# Designing a nanobody against a Pasteurellaceae DNA polymerase

The target is a DNA-directed DNA polymerase from Pasteurellaceae, possibly a single domain of it.

Target sequence: MQLLDLLHPDHKLNYNRVIEVVEQSSIFTPFQWIDALLAGKVNRAKRILSGLQAEDIQPVILLRTLQRELLTILELTKPQQQVCIINALPIQQIKSEFDRLKIWQNRRPLFLTAVQRLTYQKLYEIIQELANIERLAKQEFSNNVWEKLADLSVKICS

Starting nanobody, numbered sequentially along its chain: EVQLVESGGGLVQAGGFLRLSCELRGSTFRNYPVAWFRQAPGKEREFVAGMDYDPEYEEFVKGRFTISRDNAKSTVYLQMSSLKPEDTAIYFCARTSLYTSGSGASRFDYWGRGTQVTVSS

Co-folded model of the target and the binder:
């Protein structure tokens, strides 16, 4: 539609212009979905996910981005590094873990929110479920992957 | 086909200035984390400065180096001032292929060839 309008017979369209128009048209990004999940904002996460589906974003992008973020949080909650759960640590030790994992300063408040809901065991179960969803997305042509992503969003936020 | 091309390195006396540039080619560059790393002979590659949306700096360069980006030119800069002999290294520009909350080198998927910075006393 808008993209096709940029392909007029002027013949001077370039790929970068097409990409810029598509990006400007997007209401939501996979990044915003991840942020809503980590903040525990279930209604916003589901709204963003619906928008990403409507724009035909590839689910594999969402799955891989989320996997990377959850594995980082898993390191924060990993018992063998702490002998204890991260949410019981003094603030100075939490800061030391963020420094060790090299987490961007502007991301740390969001991660603190997430680890208060996401224990090591819960993260492990979510990561396993994510891997199953990715396998289904690669093997099937069905659209139930989006329903499973919505169910997973509720689980991450609760 | 993402390509990162560094430039602006060279020889400078201690206390001097250099501005490194990194042109990012091949796809959209906005909103992906970018960073400068450096590697001195016999040492591991180390983070110098990076930006997700806000700049972040390693302690040994705070107040002396400034990272910035110009999305219209697809270019990342490292303004270096008050240079010291210990800043001598090959400086690498890097970008991730996905959003990530960390700045560790293993999180960066695209790397330039590097540009040599040499600071003489």
């Amino acid at each position: 539609m808008q993209l096709l309008d940029l392909l007029h017979p002027d013949h001077k369209l370039n790929y970068n212009r097409v990409i810029e128009v598509v990006e400007q048209s997007s209401i939501f990004t996979p990044f915003q979905w991840i942020d809503a999940l980590l903040a525990g904002k279930v209604n916003r996460a589901k709204r963003i996910l619906s928008g990403l589906q409507a724009e035909d974003i590839q689910p594999v992008i969402l799955l891989r981005t989320l996997q990377r973020e959850l594995l980082t949080i898993l390191e924060l909650t990993k018992p063998q590094q702490q002998v204890c759960i991260i949410n019981a640590l003094p603030i100075q030790q939490i800061k030391s873990e963020f420094d060790r994992l090299k987490i961007w300063q502007n991301r740390r408040p969001l991660f603190l929110t997430a680890v208060q809901r996401l224990t090591y065991q819960k993260l492990y179960e979510i990561i396993q479920e994510l891997a199953n969803i990715e396998r289904l997305a690669k093997q099937e042509f069905s659209n139930n992957v989006w329903e499973k992503l919505a169910d997973l969003s509720v689980k991450i936020c609760s | 086909e993402v390509q990162l091309v560094e430039s602006g390195g060279g020889l400078v006396q201690a206390g001097g200035f250099l501005r490194l540039s990194c042109e990012l080619r091949g796809s959209t560059f906005r909103n992906y984390p970018v960073a400068w790393f450096r590697q001195a002979p016999g040492k591991e590659r180390e983070f110098v400065a990076g930006m997700d949306y806000d700049p972040e700096y390693e302690e040994f360069v705070k107040g002396r180096f400034t990272i910035s980006r110009d999305n219209a030119k697809s270019t990342v800069y490292l303004q270096m001032s008050s240079l010291k002999p210990e800043d001598t290294a090959i400086y690498f520009c890097a970008r991730t292929s996905l959003y990530t909350s960390g700045s560790g080198a293993s999180r960066f998927d695209y790397w330039g060839r590097g540009t040599q910075v040499t600071v003489s006393s």

All structures and binding changes here come from a computational model assessing predicted interfaces, and none is measured.

1. The first step changes the binder's T to S at position 100 and S to A at 103, both in CDR3. T100's backbone hydrogen-bonds to target W104, while S103 rests against that tryptophan and bonds to target K102. Does this raise, lower or preserve predicted binding? It roughly preserves it, so the starting design remains the reference, the best so far. The backbone bonds survive, and the lost bond from S103's hydroxyl appears dispensable.

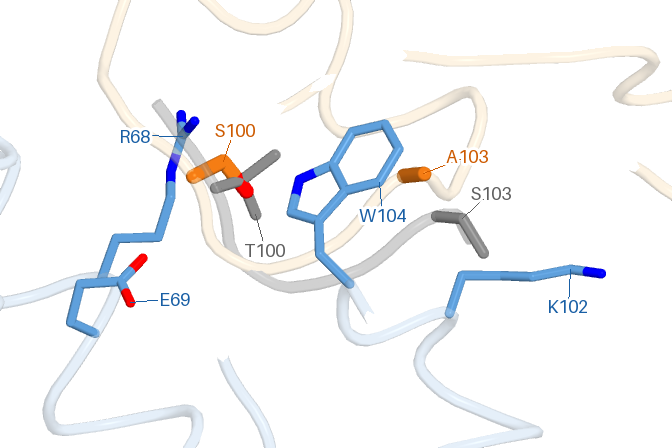
T100S and S103A near target R68, E69, K102 and W104, with old side chains gray, new ones orange and target residues blue. Here and below, any dashes link polar atoms that lie close in one sampled model; the text goes by what most predictions agree on, which may be fewer bonds.

2. In CDR2, D becomes N at position 52 and D becomes S at 54. D52 lies against target W104, and D54 grazes target N106. Does the variant retain, exceed or fall short of the reference's predicted binding? It exceeds it, and both substitutions carry forward. Both new residues hydrogen-bond to target N106, and N52 also reaches target F31. These gains may outweigh a lost bond to target T72.

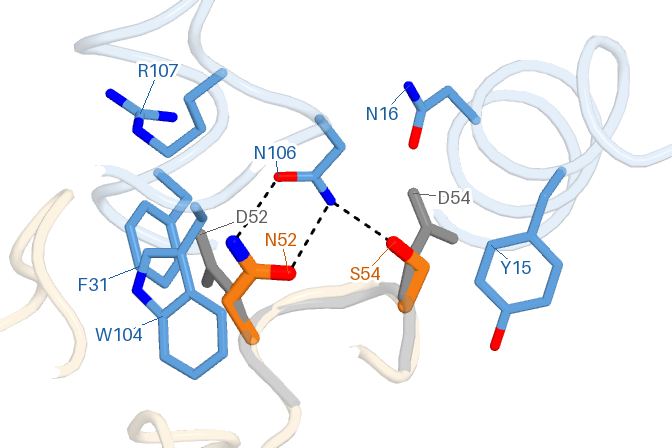
D52N and D54S near target F31, W104 and N106, with the old binder overlaid on the new pose.

3. Next come S to A at position 97 and G to T at 102. Binder S97 has no stable contact, and G102's backbone bonds to target W104. What happens to complex formation? It is predicted to be favoured, making this the reference. In a shifted pose, A97 meets target N16, while T102 keeps the backbone bond and packs against target K102 and I103. The added packing may help, as may new CDR1 bonds to target E20 and E23.

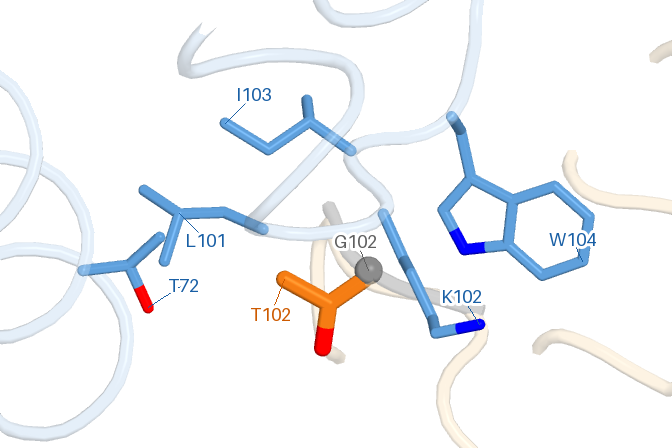
G102T near target K102, I103 and W104, with the old binder overlaid on the new pose.

4. This step changes Y to R at position 99 and T to S at both 100 and 102. Y99 packs against target F31, E69 and R107, bonding to the last; T100 brushes target E69 and W104; T102 holds target residues 102–104. What's the verdict? Unfavourable: much weaker predicted binding, so the reference stands. The pose moves and none of the three keeps a stable contact. Replacing an aromatic ring with a positive charge near target R107 is one plausible cause.

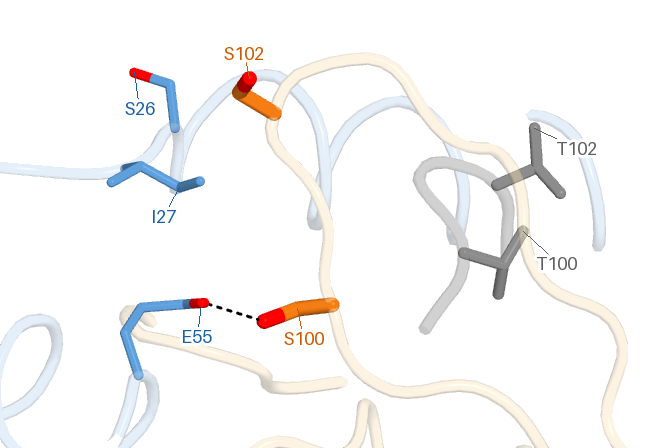
T100S and T102S with target S26, I27 and E55, the old binder overlaid on the new pose.

5. Now S becomes Y at position 27, Y becomes F at 32, and Y becomes I at 99. The old residues hydrogen-bond to target E20, E23 and R107, respectively. What is the impact on binding strength? It is predicted to decrease, and the substitutions are dropped. Y27 only skims the target, F32 lies against target E20 and E23, and I99 against target E23 and F31. This packing probably cannot repay three lost hydrogen bonds.

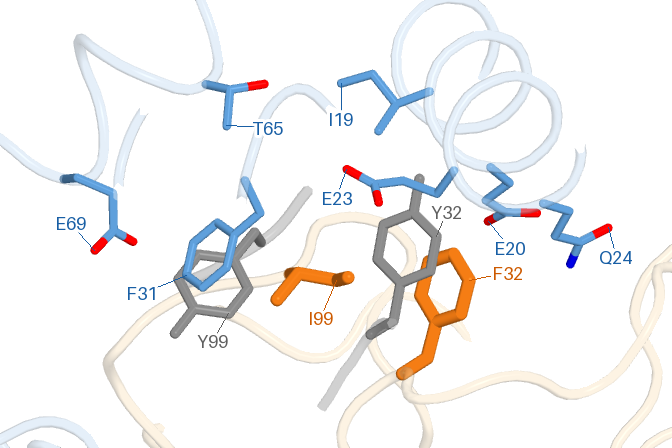
Y99I and Y32F near target E20, E23, F31 and E69.

6. Consider S to L at position 101 and S to W at 103. S101 bonds to target E69, R107 and W104 and touches target F111; S103 contacts target K102 and W104. Is predicted binding up, down or flat? Far down, so both serines stay. The larger residues keep their backbone bonds and add packing, but leucine cannot make serine's side-chain bonds to target E69 and R107. That loss, or the added bulk, may be responsible.

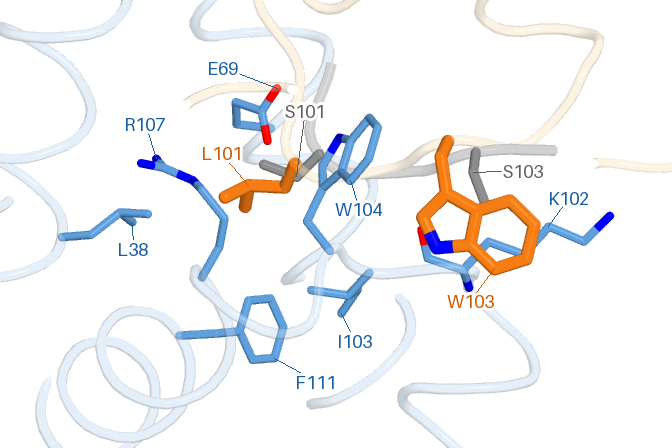
S101L and S103W near target E69, K102, W104, R107 and F111.

7. Here G becomes N at position 26, G becomes H at 50, and S becomes K at 54. Binder G26 has no lasting contact, G50 grazes target W104, and S54 bonds to target N106. Does this raise, lower or preserve predicted binding? It lowers it sharply, and the reference stands. N26 stays unengaged, K54 loses the bond, and H50 meets target W104 while binder N52 loses that contact. Histidine may crowd the tryptophan, though the shifted pose also costs two CDR1 bonds.

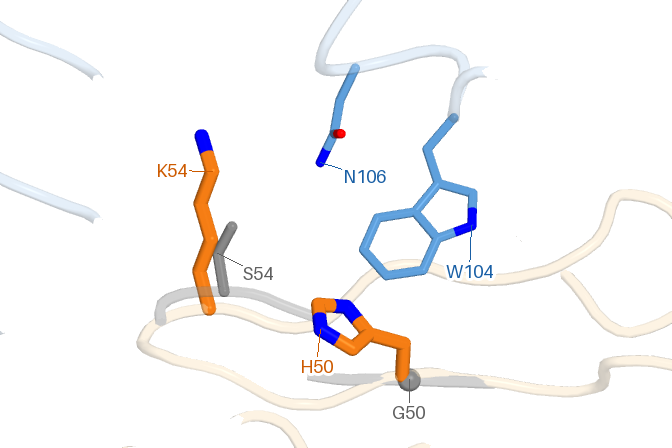
G50H and S54K near target W104 and N106, with the old binder overlaid on the new pose.

8. Take S to W at position 101 and Y to T at 110. S101's hydroxyl bonds to target E69 and R107, and Y110 packs against and bonds to target N16. Does the variant match, exceed or fall short of the reference? Its predicted binding falls far short, and it is discarded. W101 still bonds to target E69 but no longer to target R107, and T110 loses contact. As in step 6, the site seems to prefer a small hydroxyl-bearing residue at 101, although neither step isolates it.

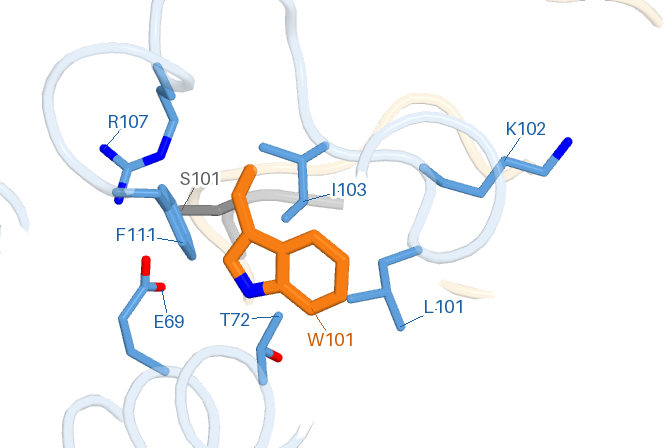
S101W near target E69, R107 and F111.

9. This step changes R to G at position 30, S back to D at 54, and T to P at 96. R30 brushes target E23, Q24 and S26, S54 bonds to target N106, and T96 has no stable partner. How does complex formation respond? It is predicted to be favoured, and all three carry forward. D54 keeps the bond, G30 grazes target Q24, and P96 remains unengaged. The pose shifts, restoring bonds from binder N52 to target N106 and binder R107 to target T72. Glycine and proline may act through loop shape.

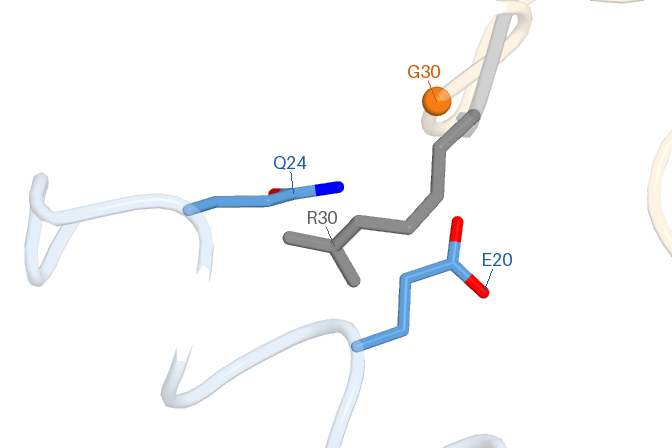
R30G near target E20 and Q24, with the old binder overlaid on the new pose.

10. Next, Y becomes H at position 32, Y becomes G at 53, and R becomes Y at 95. Y53 lightly touches target F31 and N106, and the others have no persistent contact. What's the verdict? Favourable: stronger predicted binding, and a new reference. None of the new residues holds the target, so their contacts do not explain the gain. It may be indirect: in the adjusted pose, binder L98's backbone bonds to target R68 and Y99 packs against target E69.

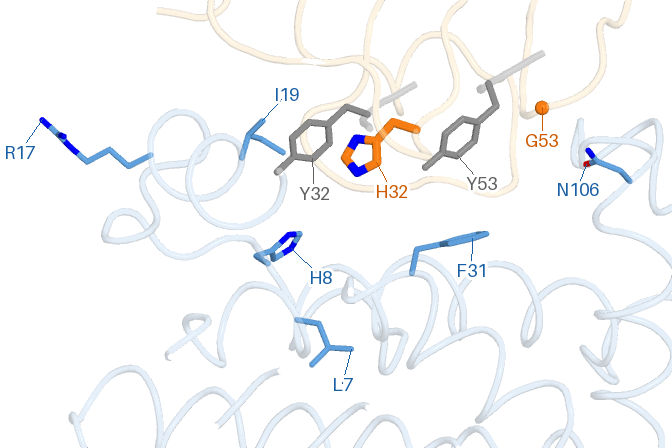
Y53G and Y32H with target R17, I19, F31 and N106.

11. In CDR3, T becomes R at position 102 and R becomes P at 107. T102's backbone bonds to target W104; binder R107 bonds to target T72 and, through its backbone, to target R68. What happens to binding strength? It is predicted to decrease greatly, so neither is kept. The pose shifts, R102 contacts target K102 and W104 but sits near target R108, and P107 merely grazes target L13. Charge repulsion and the lost bonds at binder position 107 are both plausible causes.

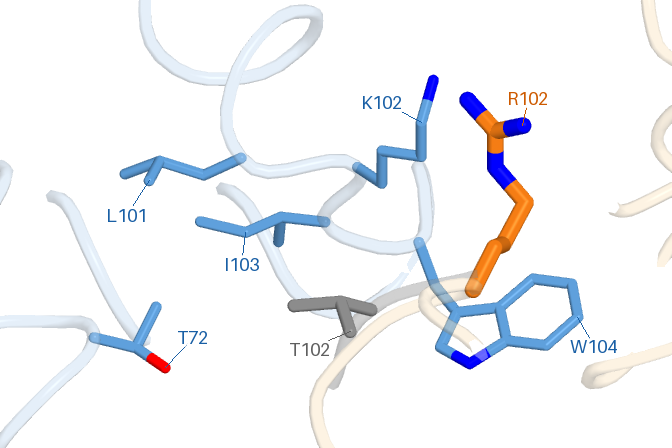
T102R near target T72, K102 and W104.

12. Now try N to A at position 31 and T to I at 102. Binder N31 rests on target F31, and T102 has its backbone bond to target W104. Up, down or flat? Predicted binding goes down, and the reference holds. A31 keeps its contact, but I102 trades the bond for packing against target T72, which loses its bond to binder R107. The larger, nonpolar isoleucine may draw the loop out of place.

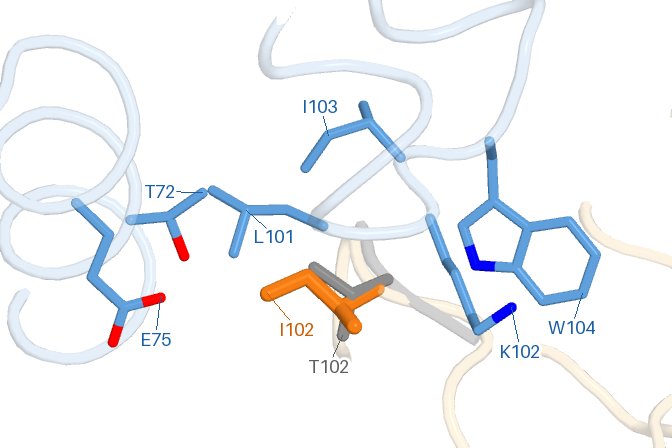
T102I near target T72, K102 and W104.

13. This step changes G to K at position 26 and L to F at 98. Binder G26 is unengaged, while L98 lies along target R64 and R68. Is predicted binding raised, lowered or preserved? It is about preserved, leaving the reference unchanged. K26 finds no partner, and F98 adds target I61 but loses the backbone bond to target R68. The gain and loss may cancel.

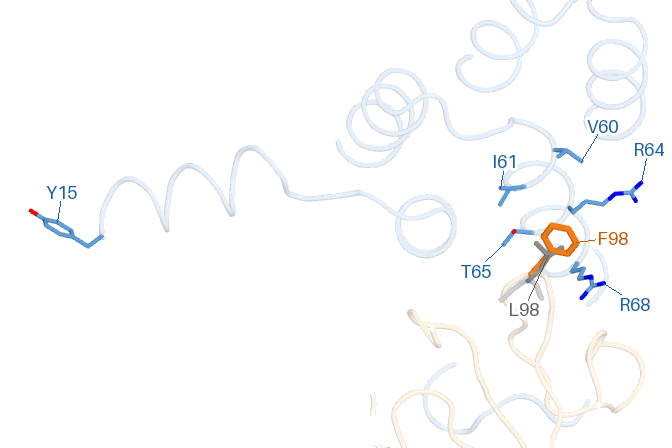
L98F near target I61, R64 and R68.

14. The same L to F at position 98, beside target R64 and R68, now accompanies T to D at 28, where threonine has no stable contact. Does this retain, exceed or fall short of the reference's predicted binding? It roughly retains it, and the reference stays. D28 is unengaged, and F98 again reaches target I61. Two similar results suggest that phenylalanine is tolerated without clear benefit.

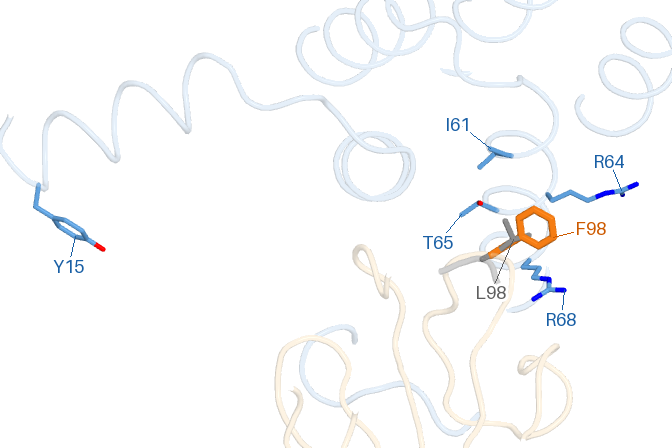
L98F with target Y15, I61, R64, T65 and R68.

15. Here E becomes I at position 56 and R becomes H at 107. E56 packs against target W104 and Q105 and bonds to the latter's backbone; binder R107 contacts target R68 and T72. What happens to complex formation? It is predicted to be disfavoured, and both are dropped. I56 keeps only target W104, and H107 only target R68. Isoleucine's side chain cannot hydrogen-bond, and histidine is probably too short to reach target T72.

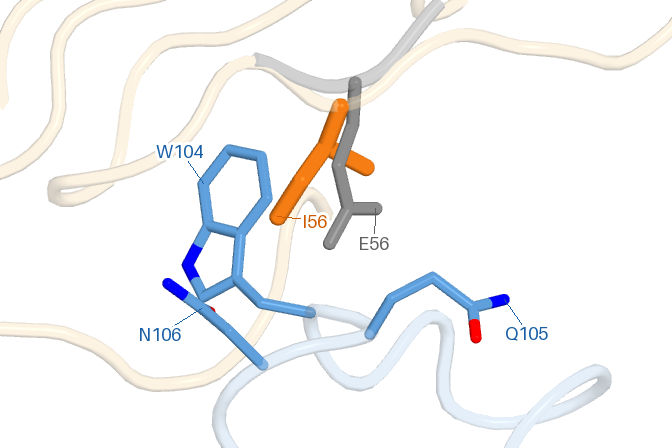
E56I near target W104, Q105 and N106.

The best design is the reference from step 10, predicted to bind far better than the start. It carries R30G, Y32H, D52N, Y53G, R95Y, T96P, S97A and G102T.

Final sequence: EVQLVESGGGLVQAGGFLRLSCELRGSTFGNHPVAWFRQAPGKEREFVAGMNGDPEYEEFVKGRFTISRDNAKSTVYLQMSSLKPEDTAIYFCAYPALYTSTSGASRFDYWGRGTQVTVSS

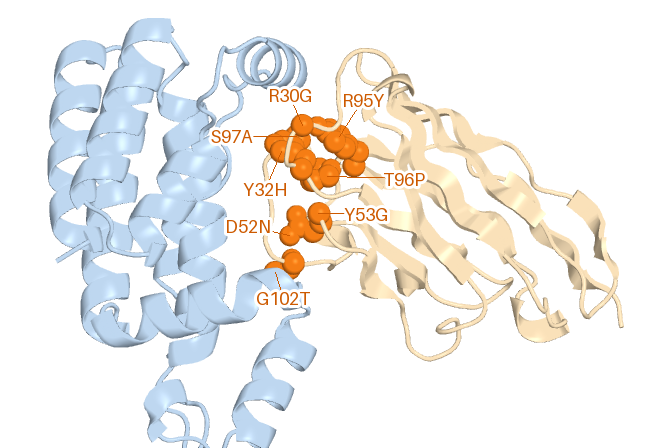
The final complex, with the target pale blue, the binder pale orange and side chains that differ from the start as orange spheres.

The predictions favour a binder that surrounds target W104, with backbone bonds from binder positions 100–102 and packing from P33, F47, N52, E56 and S103. Because substitutions come in groups, individual preferences are inferences. In CDR3, they point to leucine or phenylalanine at 98, tyrosine at 99, serine at 101 to bridge target E69 and R107, threonine at 102, and arginine at 107 to reach target T72. In CDR2, they point to hydrogen-bonding side chains facing target Q105 and N106: asparagine at 52, serine or aspartate at 54, and glutamate at 56. The predictions disfavour variants with bulk at binder positions 50 or 101, positive charge at 54, 99 or 102, or nonpolar side chains where 56, 99 and 101 supply hydrogen bonds.